# Nineteen rounds on one nanobody: reading a helical surface through its contacts

The target is a Dabb family protein from Mycobacteriales, and the sequence shown may be one domain of it.

Target sequence: MIKHVVAFKFRSEISDLDQQYIFAALNSFPDDYPTMRNWTLAPNSSNRDDTMSHAFIVEFDTRADLDAYLTGAAHEKFVQEVWRPAVKTQIIVTLESVGSIADSE

Starting nanobody: QVQLQESGGGLVQAGGSLRLSCTYSGQAYRIYRVGWFRQAPGKERETVATIRLFSGSTQYADAVKGRFTISRDNAKDTVYLEMNSLKPEDTAVYYCASEDLFKPGDAFDNWGQGTQVTVSS

Co-folded model of the target and the binder:
């Protein structure tokens, strides 16, 4: 099981309307990528760190499924035309289970 | 699915102006680009102008540069084509079409029914 996590913050000039269009586009990804599991998009509600305003989390059964999504022409089109112009900063982490964190440490 | 409806066509004298509207409904967040196209009788359909809905970036055919302006109002789910200094050769059926954000390639895959523009001398 692969978990792909993207925390991000919009550029200040991106209107509330454009943000809502981007959320709707993001939330439609599982309809166009049937290998996606457990899609979540949510605002950051932390009182301790507001560097990132939102995050999305998605799971894939295999690394190959994740790579097909990341390298696909539709993903590239979205990234170049919508995502990069809208996002001020992001952190991307891809996680692969190696067991419970307690067991691993 | 996105649905497109053109309006604003009609008869106008040469040198006159018209504004066409393309109202889209349904899953508007799937729209990457909207384009205006035209087809005169016996001729192939040609691109007039395109606009990327998110960035607002535009492209125009050489024959309409300086005379036509494509614009958007995302709050009204509408794309406009302002046509100024109209010429008889601008007479055609004008079509609005959209390109899906989640389909690869540069294909306009969703079309309106068209609106007639007639420019008389």
């Amino acid at each position: 099981m692969i978990k792909h996590v993207v925390a991000f913050k919009f550029r200040s000039e991106i209107s509330d309307l454009d943000q809502q269009y981007i959320f709707a586009a993001l939330n439609s990804f599982p309809d166009d990528y049937p290998t996606m599991r457990n899609w979540t998009l949510a605002p950051n509600s932390s009182n301790r760190d507001d560097t990132m305003s939102h995050a999305f989390i998605v799971e894939f059964d295999t690394r190959a499924d994740l790579d097909a999504y990341l390298t696909g022409a539709a993903h590239e089109k979205f990234v170049q035309e919508v995502w990069r112009p809208a996002v001020k900063t992001q952190i991307i982490v891809t996680l692969e289970s190696v067991g419970s964190i307690a067991d691993s440490e | 699915q996105v649905q497109l409806q053109e309006s604003g066509g009609g008869l106008v004298q040469a040198g006159g102006s018209l504004r066409l509207s393309c109202t889209y409904s349904g899953q508007a967040y799937r729209i990457y680009r909207v384009g205006w196209f035209r087809q005169a009788p016996g001729k192939e359909r040609e691109t007039v102008a395109t606009i990327r809905l998110f960035s607002g970036s535009t492209q125009y055919a050489d024959a309409v540069k300086g005379r036509f302006t494509i614009s958007r109002d995302n709050a009204k789910d509408t794309v406009y084509l302002e046509m100024n200094s109209l010429k008889p050769e601008d007479t055609a059926v004008y079509y609005c079409a959209s390109e899906d954000l989640f389909k690869p390639g540069d294909a306009f895959d969703n079309w309106g029914q068209g609106t007639q523009v007639t420019v008389s001398s």

Every structure here, and every effect described, was computed by judging the interface that a structure prediction model proposed; nothing was measured in a laboratory.

## 1. Tyr29→Gly + Tyr32→His

The grip of the Tyr29→Gly + Tyr32→His variant on the target is predicted to loosen sharply, so the starting design remained the best design so far. Both positions are in CDR1. In the starting design, Tyr29 lay against the target's Ala24, Ala25 and Ser28, while Tyr32 covered its Lys77 and Glu81. The variant's own pose was too uncertain to read contacts from. One likely factor is that glycine has no side chain with which to replace the tyrosine's contacts.

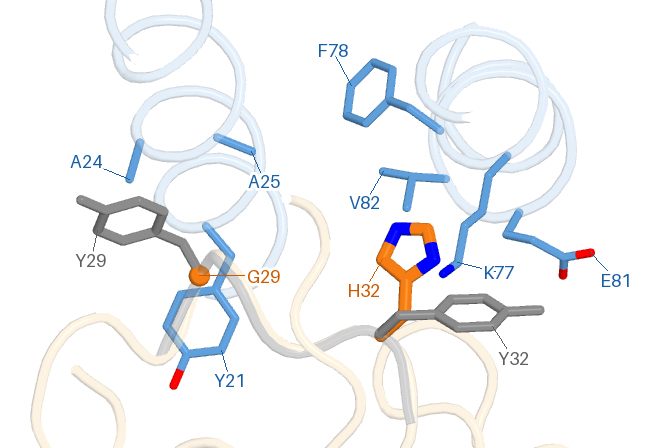
Tyr29→Gly and Tyr32→His laid onto the earlier design's pose, with the old side chains gray, the new ones orange and target residues including Ala24, Ala25, Lys77 and Glu81 blue. In every panel, a dashed line is a polar contact in that particular model; some don't hold up in repeat predictions, and the text doesn't count them.

## 2. Tyr29→Phe + Leu53→Met + Asp106→Trp

It seems that Tyr29→Phe + Leu53→Met + Asp106→Trp, when placed in the starting design, is unfavorable to binding, at least as predicted. The starting design stayed in place. Tyr29 touched the target's Ala24, Ala25 and Ser28, whereas Leu53 in CDR2 and Asp106 in CDR3 had no steady contact with the target. The new side chains could not be placed reliably, so the contacts do not explain the result, and the three substitutions cannot be told apart.

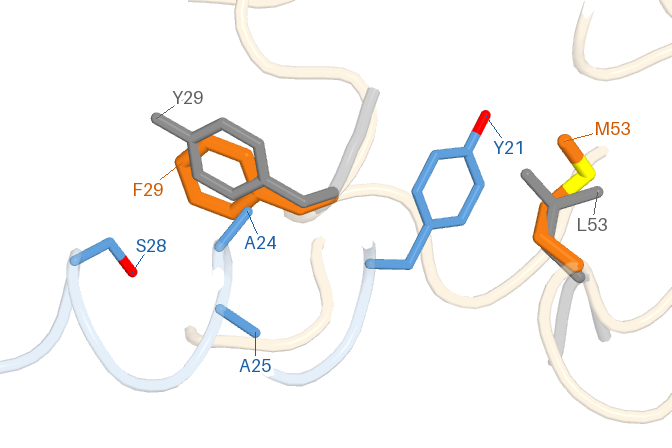
Tyr29→Phe and Leu53→Met near the target's Tyr21, Ala24, Ala25 and Ser28.

## 3. Arg30→Gly + Leu101→Ile

With Arg30→Gly + Leu101→Ile, the affinity of the binder for the target is predicted to fall steeply, and the starting design was kept. Arg30, in CDR1, had formed a salt bridge with the target's Asp32; Leu101, in CDR3, had rested on its Phe78. The variant's pose was again too uncertain for its contacts to be trusted. Glycine carries no charge to pair with Asp32, which may account for part of the drop.

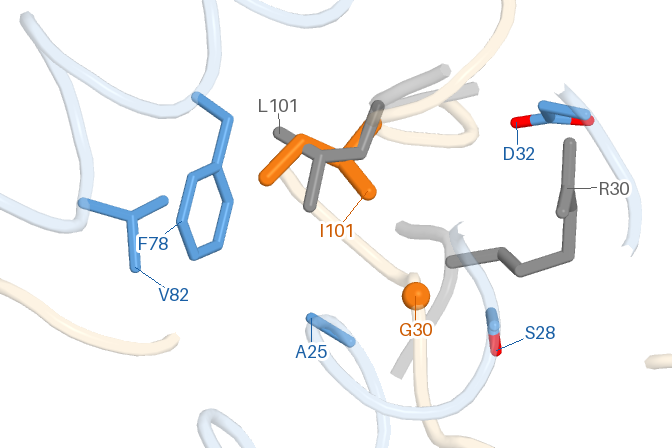
Arg30→Gly and Leu101→Ile beside target residues including Asp32 and Phe78.

## 4. Tyr32→Leu + Glu99→Leu

The grip of the Tyr32→Leu + Glu99→Leu variant on the target is predicted to tighten, and this became the best design so far. In CDR1, Leu32 kept the tyrosine's contacts with the target's Lys77 and Glu81. In CDR3, Glu99 gave up its salt bridge with Lys77, and Leu99 made only slight contact there. Elsewhere, the binder's Arg33 gained a salt bridge with Glu81 while Arg52 lost its own, and Leu101 reached the target's Phe29 while Phe102 left Ala25. These exchanges roughly balance, so the contacts do not clearly explain the gain.

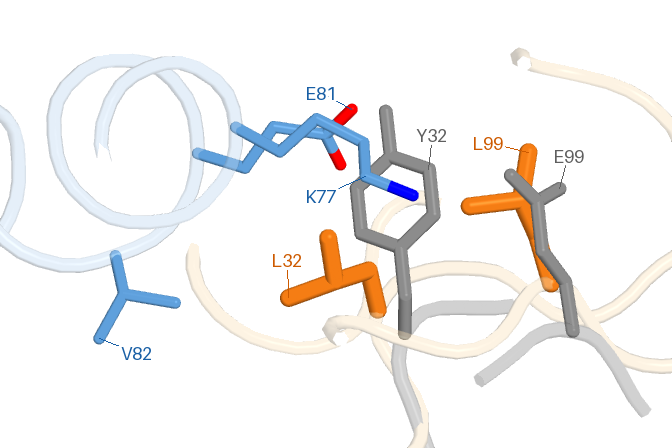
Tyr32→Leu and Glu99→Leu near the target's Lys77, Glu81 and Val82.

## 5. Arg52→Ile + Phe54→Leu + Leu101→Ile

It seems that Arg52→Ile + Phe54→Leu + Leu101→Ile, when placed in the best design so far, is strongly unfavorable to binding, according to the prediction. The trio was dropped. In CDR2, Ile52 still touched the target's Glu81, and Leu54 kept the phenylalanine's contacts with Tyr21, Ile22 and Val82. The visible loss was in CDR3: Leu101 had touched the target's Phe29, Ala74 and Phe78 and made a backbone hydrogen bond to Lys77, but Ile101 kept only Phe78. The binder's Phe102 also lost Ser28 and Ala74. Isoleucine's different shape may fit less well at 101, though three substitutions were made at once.

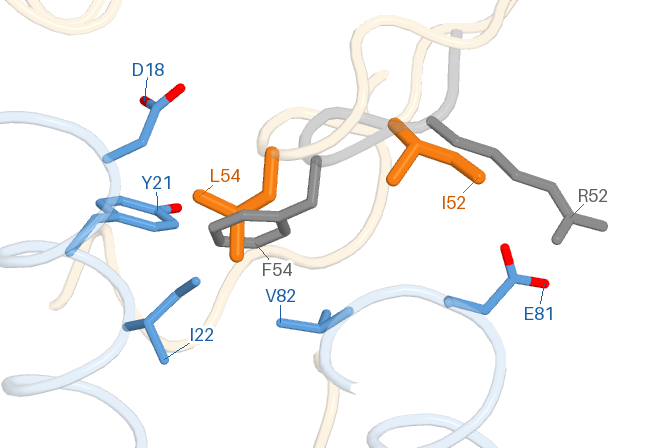
Arg52→Ile and Phe54→Leu facing the target's Asp18, Tyr21, Ile22, Glu81 and Val82.

## 6. Phe54→Leu + Ser55→Leu + Asp106→Trp

With Phe54→Leu + Ser55→Leu + Asp106→Trp, the affinity of the binder for the target is predicted to rise, and all three substitutions were carried forward. In CDR2, Leu54 kept the target's Ile22 and Val82 and exchanged Tyr21 for Asp18. Ser55 had made little contact with Glu81; Leu55 settled against Ile14 and Pro85. In CDR3, Asp106 had hardly met Lys77, while Trp106 covered Lys77, Gln80 and Glu81. Arg52 regained its salt bridge with Glu81, and Leu101 lost its backbone hydrogen bond to Lys77. The larger nonpolar surface at 55 and 106 probably helped, but no single substitution can take the credit.

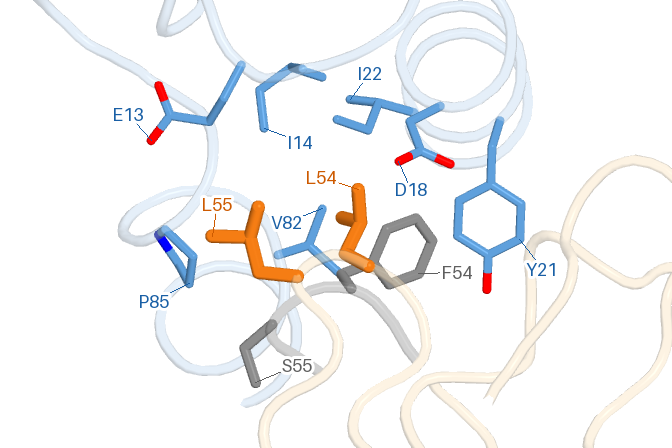
Phe54→Leu and Ser55→Leu against target residues including Ile14, Asp18, Ile22, Val82 and Pro85.

## 7. Lys103→Arg + Trp106→Phe

The grip of the Lys103→Arg + Trp106→Phe variant on the target is predicted to loosen greatly, so the tryptophan design was retained. Both changes are in CDR3. Arg103 preserved the backbone hydrogen bond to the target's Lys77. Phe106 also stayed on Lys77 but lost Gln80 and Glu81. The binder's Leu101 recovered a backbone hydrogen bond to Lys77, which did not make up the difference. Phenylalanine is smaller than tryptophan and may simply cover too little here.

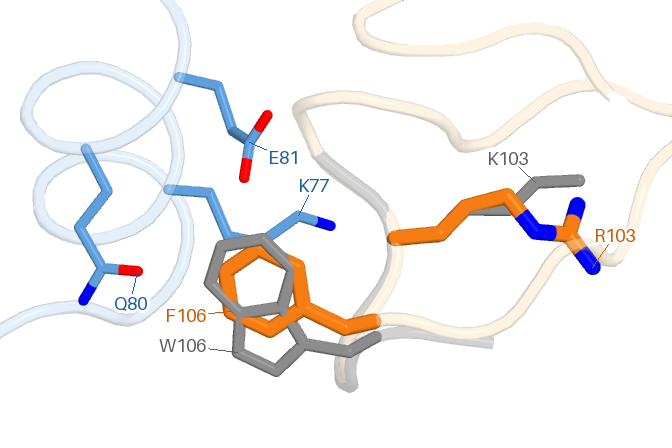
Lys103→Arg and Trp106→Phe near the target's Lys77, Gln80 and Glu81.

## 8. Arg52→Pro + Leu54→Phe + Phe102→Ile

It seems that Arg52→Pro + Leu54→Phe + Phe102→Ile, when placed in the best design so far, is unfavorable to binding in the model's estimate. None of it was kept. In CDR2, Arg52 had formed a salt bridge with the target's Glu81, and Pro52 touched nothing steadily. Phe54 gained Tyr21 but lost Asp18. In CDR3, Ile102 held on to the target's Phe29 and Asp32 but lost Ser28 and Ala74. Two more salt bridges disappeared, Arg33 with Glu81 and Arg72 with Asp18. Proline's lack of charge offers a partial explanation, since it cannot pair with Glu81.

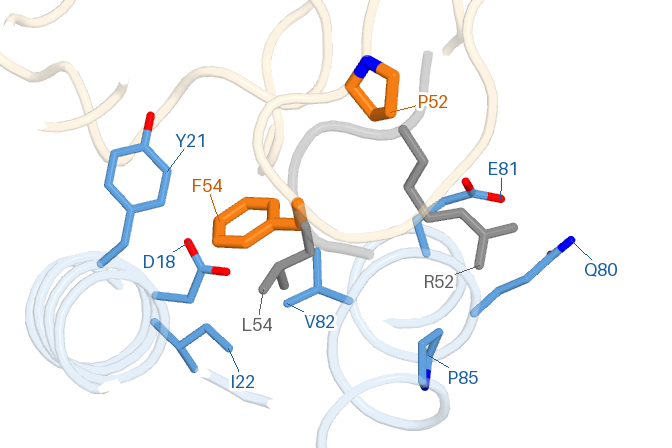
Arg52→Pro and Leu54→Phe near target residues including Asp18, Tyr21, Ile22, Glu81 and Val82.

## 9. Arg30→Lys + Leu32→Phe

With Arg30→Lys + Leu32→Phe, the affinity of the binder for the target is predicted to fall by a large margin, and the pair was set aside. Both residues are in CDR1. Arg30 had made only marginal contact with the target's Asp32, whereas Lys30 formed a salt bridge with it. Phe32 kept Glu81, lost Lys77 and picked up Phe78 and Val82. The binder's Phe102 lost Ser28. On paper these contacts look at least as good as before, so they do not explain the size of the drop.

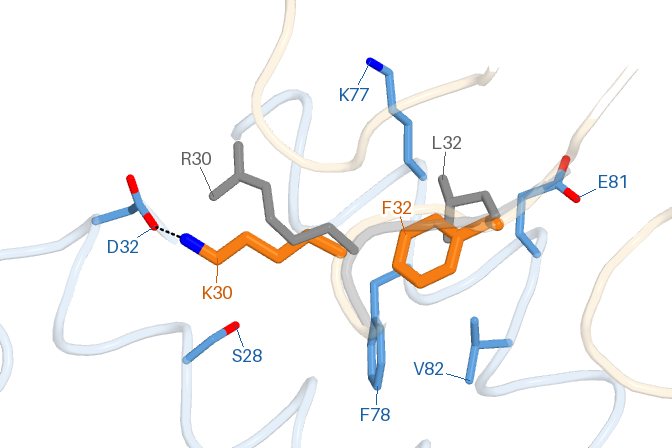
Arg30→Lys and Leu32→Phe near target residues including Asp32, Lys77, Phe78 and Glu81.

## 10. Tyr29→Phe + Leu53→Met

The grip of the Tyr29→Phe + Leu53→Met variant on the target is predicted to tighten, making it the best design so far. In CDR1, Phe29 kept all the tyrosine's contacts: the target's Ala24, Ala25 and Ser28. In CDR2, Leu53 had touched nothing steadily, while Met53 reached Tyr21. Pro85 passed from the binder's Leu55 to Leu54. Methionine's added contact may have helped. The same pair had appeared in the second design, together with Asp106→Trp on the starting sequence, and fared worse there, so its value seems to depend on its surroundings.

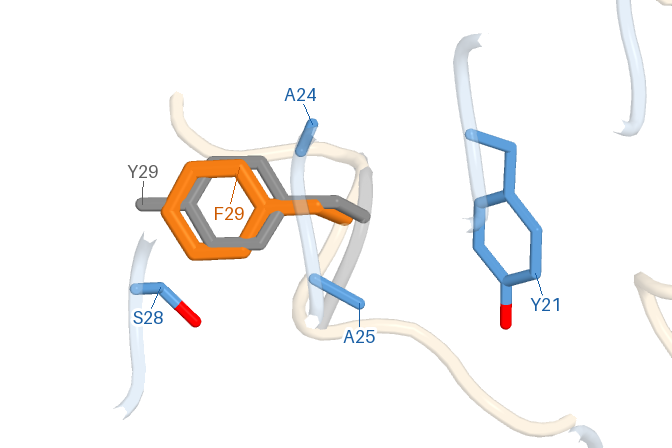
Tyr29→Phe beside the target's Tyr21, Ala24, Ala25 and Ser28.

## 11. Ser57→Gly + Lys103→Tyr

It seems that Ser57→Gly + Lys103→Tyr, when placed in the best design so far, is unfavorable to binding, as far as the prediction goes. The pair was not adopted. Position 57, in CDR2, had no steady contact before or after, and Tyr103 in CDR3 kept the backbone hydrogen bond to the target's Lys77. The changes were felt around Tyr21: Ile31 lost its backbone hydrogen bond to it, and Met53 and Leu54 moved off it, while Asn74 and Asp77 gained hydrogen bonds to it. That reshuffle leaves the cause unclear.

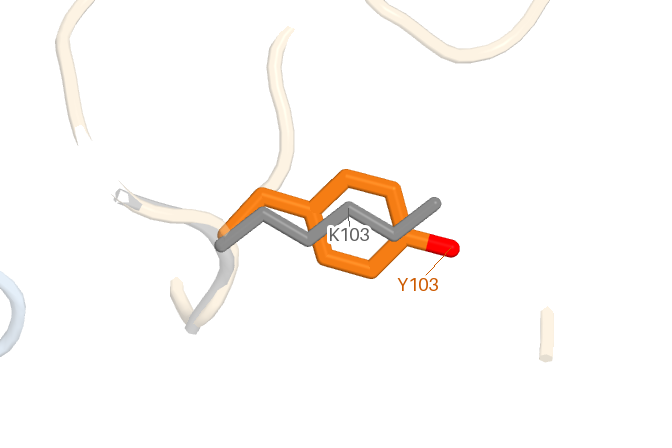
Lys103→Tyr, with no target residue close enough to be drawn.

## 12. Val34→Ile + Ala107→Ile

With Val34→Ile + Ala107→Ile, the affinity of the binder for the target is predicted to fall, so the earlier design stood. Neither position, one in CDR1 and the other in CDR3, touched the target before or after. Their neighbors did shift: Leu54 lost the target's Pro85 and Ala86, and Leu101 exchanged Phe29 for Val82. Phe102 gained Ala25, and Arg52's side chain gained a hydrogen bond to the backbone of Glu81. Both substitutions add bulk, which may have disturbed the loops indirectly.

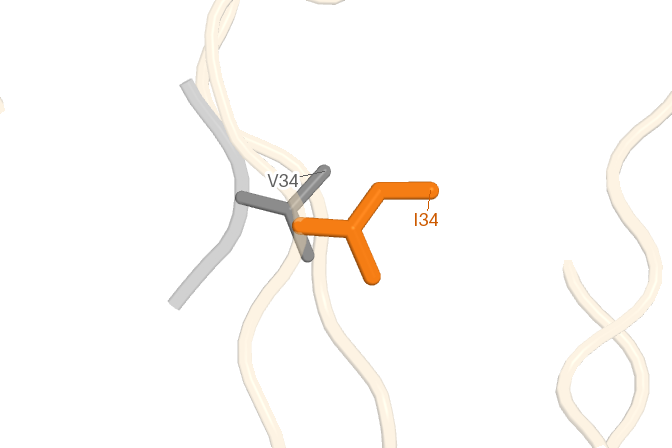
Val34→Ile, with no target residue close enough to be drawn.

## 13. Leu54→Phe + Leu55→Ser + Trp106→Asp

The grip of the Leu54→Phe + Leu55→Ser + Trp106→Asp variant on the target is predicted to loosen dramatically, and the three were discarded. Leu54 had touched the target's Asp18, Tyr21, Ile22, Val82, Pro85 and Ala86; Phe54 kept only Tyr21, Ile22 and Val82. Ser55 exchanged Ile14 for Pro85. Asp106 had almost no contact with Lys77 and none with Gln80 or Glu81. New contacts from Phe29 and Asn74 did not offset this. Aspartate is small and charged, so it probably cannot replace tryptophan's broad cover.

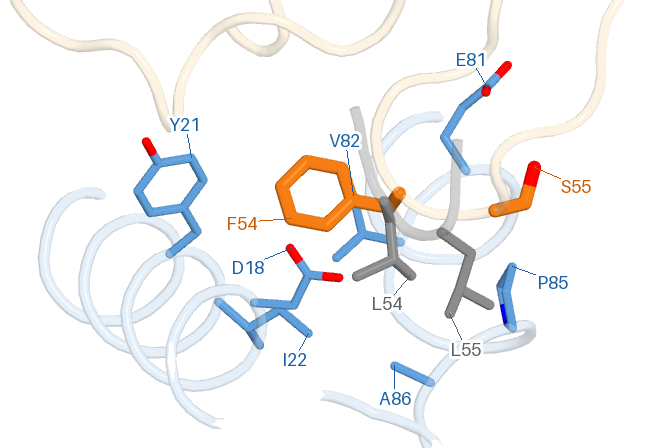
Leu54→Phe and Leu55→Ser near target residues including Asp18, Tyr21, Ile22, Val82 and Pro85.

## 14. Leu54→Asn + Asp100→Gly

It seems that Leu54→Asn + Asp100→Gly, when placed in the best design so far, is very unfavorable to binding, if the prediction holds. The pair went no further. In CDR2, Asn54 kept only Val82 of leucine's six target contacts. In CDR3, Gly100 preserved the backbone hydrogen bond to Lys77. Ile31's backbone hydrogen bond to Tyr21 and Met53's contact with that residue were also lost. Asparagine is polar and likely a poor match for the mostly nonpolar surroundings of position 54.

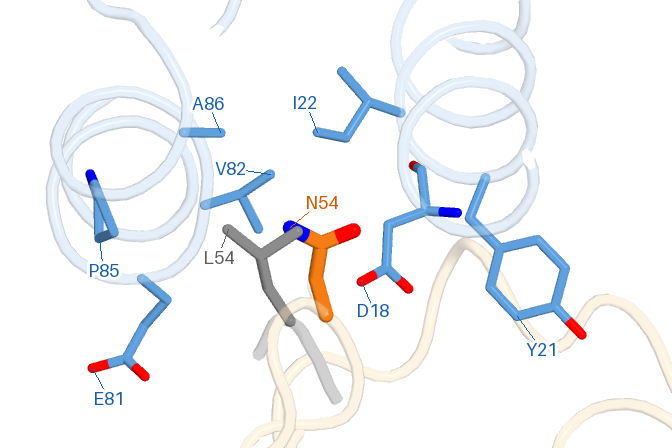
Leu54→Asn near target residues including Asp18, Tyr21, Ile22, Val82 and Pro85.

## 15. Phe29→Tyr + Leu101→Gln

With Phe29→Tyr + Leu101→Gln, the affinity of the binder for the target is predicted to fall, and both residues reverted. Tyr29 held the same contacts as Phe29: the target's Ala24, Ala25 and Ser28. In CDR3, Gln101 kept Phe78 and gained a hydrogen bond to Tyr21, but lost the target's Phe29 and Ala74. Leu54 lost Pro85 and Ala86, and Phe102 lost Ser28. Glutamine's polarity may suit the nonpolar side of this site poorly.

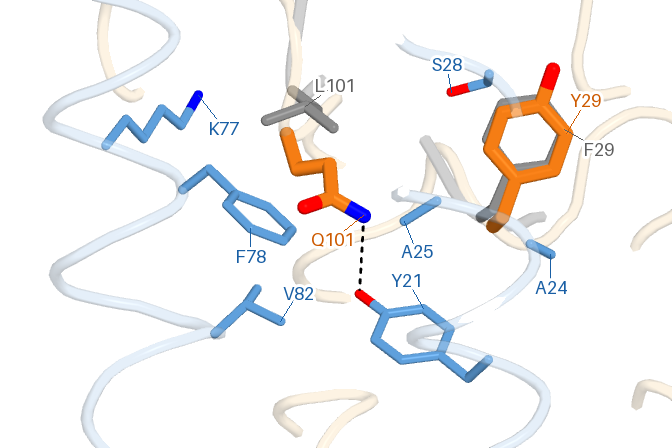
Phe29→Tyr and Leu101→Gln near target residues including Tyr21, Ala24, Ala25, Ser28 and Phe78.

## 16. Phe29→Val + Ile31→Met + Arg33→Ile

The grip of the Phe29→Val + Ile31→Met + Arg33→Ile variant on the target is predicted to loosen, and none of the three was carried forward. All are in CDR1. Val29 touched only Ala24, losing Ala25 and Ser28. Met31 lacked the backbone hydrogen bond to Tyr21 that Ile31 had made. Ile33 lost the arginine's salt bridge with Glu81. Leu54 and Leu55 found some new neighbors, but Leu54 left Asp18 and Ile22. Valine's smaller size and isoleucine's missing charge both fit the decline.

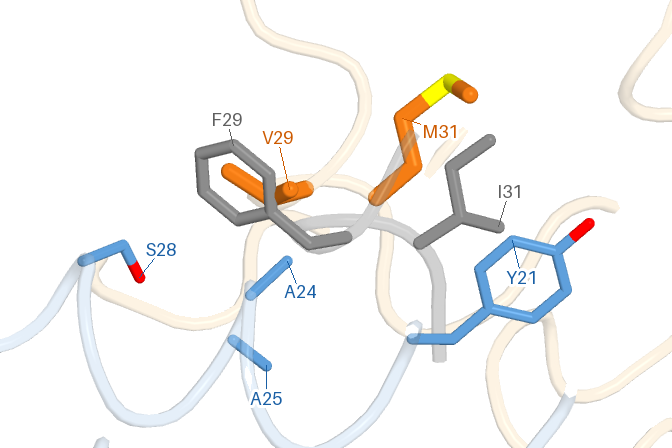
Phe29→Val and Ile31→Met near the target's Tyr21, Ala24, Ala25 and Ser28.

## 17. Arg33→Ala + Arg52→Lys

It seems that Arg33→Ala + Arg52→Lys, when placed in the best design so far, is heavily unfavorable to binding, by the model's reckoning. Both arginines were kept. Each had formed a salt bridge with the target's Glu81. Lys52 retained that bond, but Ala33 touched nothing steadily. Leu32 also lost Lys77, and Leu54 lost Pro85 and Ala86, against small gains by Leu101 and Phe102. The missing charge at 33 is the more visible loss, though the pair was not separated.

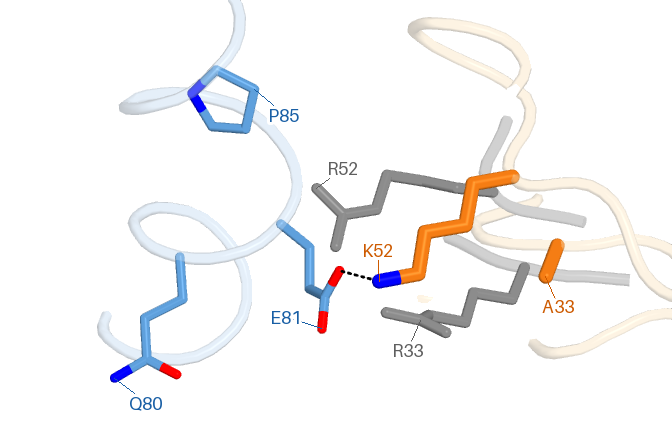
Arg33→Ala and Arg52→Lys near the target's Gln80, Glu81 and Pro85.

## 18. Arg52→Gln + Leu55→Ile + Phe102→Met

With Arg52→Gln + Leu55→Ile + Phe102→Met, the affinity of the binder for the target is predicted to fall far, so the trio was rejected. Gln52's side chain made a hydrogen bond to the backbone of Glu81 in place of the salt bridge. Ile55 moved from Ile14 to Pro85. Met102 kept the target's Phe29 and Asp32 but lost Ser28 and Ala74. Met53 and Leu54 lost contacts too. Neutral glutamine cannot supply arginine's charge, which may be part of the cause.

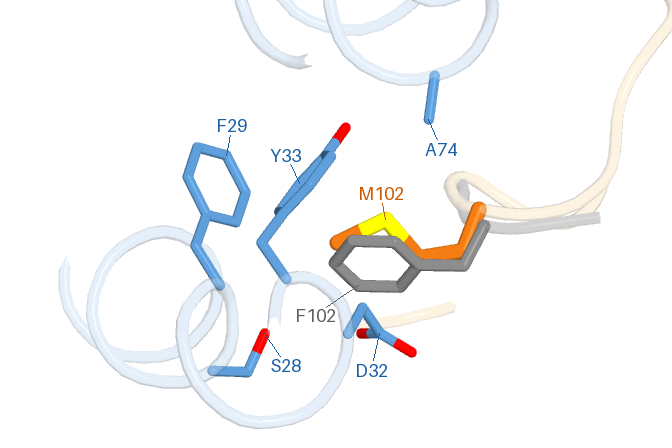
Phe102→Met near target residues including Ser28, Phe29, Asp32 and Ala74.

## 19. Leu54→Phe + Trp106→Asp

The grip of the Leu54→Phe + Trp106→Asp variant on the target is predicted to loosen severely, and the best design so far was unchanged. Phe54 again lost Asp18, Pro85 and Ala86, and Asp106 made no steady contact where Trp106 had covered Lys77, Gln80 and Glu81. Ile31's backbone hydrogen bond to Tyr21 went as well, although Leu101 gained one to Lys77. This pair had been tried earlier alongside Leu55→Ser; the large drop here suggests that the serine was not needed to cause it.

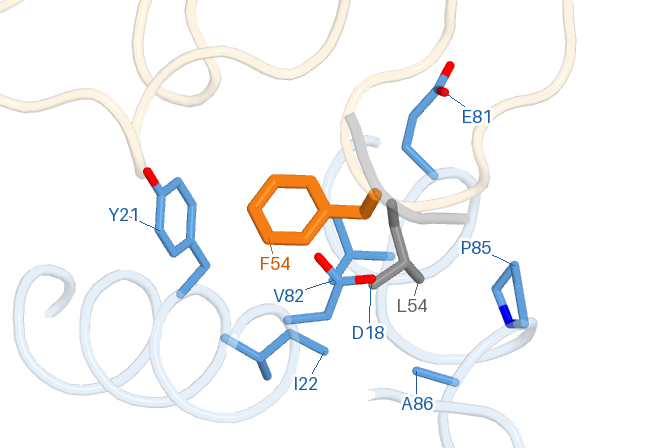
Leu54→Phe near target residues including Asp18, Tyr21, Ile22, Val82, Pro85 and Ala86.

## The design that came out on top

The overall best was the tenth design, predicted to bind far better than the starting nanobody. It carries Tyr29→Phe, Tyr32→Leu, Leu53→Met, Phe54→Leu, Ser55→Leu, Glu99→Leu and Asp106→Trp.

Final nanobody: QVQLQESGGGLVQAGGSLRLSCTYSGQAFRILRVGWFRQAPGKERETVATIRMLLGSTQYADAVKGRFTISRDNAKDTVYLEMNSLKPEDTAVYYCASLDLFKPGWAFDNWGQGTQVTVSS

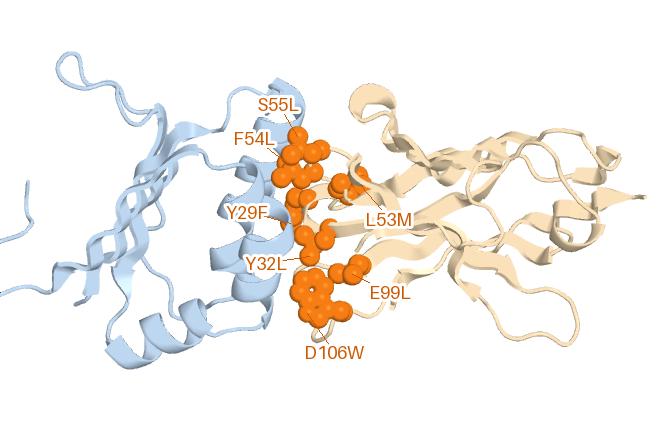
The whole final complex, with the target pale blue, the binder pale orange and the side chains that differ from the start shown as orange spheres.

## What this target wants from a binder

The predictions favor a nonpolar binder surface with a few well-placed positive charges. Because substitutions always came in groups, these lessons concern positions in context, not isolated effects.

In CDR2, position 54 is central. Leucine there reaches Asp18, Tyr21, Ile22, Val82, Pro85 and Ala86 of the target in the final design; designs that replaced it with phenylalanine or asparagine kept fewer of these contacts and fared worse. Leucine at 55 and methionine at 53 add contacts with Ile14 and Tyr21, though with less certain value.

In CDR3, position 106 favors a large aromatic side chain. Tryptophan covers Lys77, Gln80 and Glu81, while phenylalanine and aspartate covered less in designs that fell far. Yet tryptophan was also part of an early design that fared worse, so it needs the right partners. Leucine at 101 and phenylalanine at 102 appear worth keeping, since every design that altered either one lost ground.

In CDR1, phenylalanine at 29 suits the patch formed by Ala24, Ala25 and Ser28, with tyrosine making the same contacts. Leucine at 32 sits well by Lys77 and Glu81. Arginines at 33 and 52 answer the negative charge of Glu81, and designs that removed either charge were predicted to be worse.

What to avoid, then, is a small or polar residue at 54 or 106, the loss of positive charge facing Glu81, and added bulk at 34 and 107, where even residues that never touch the target came with a predicted cost.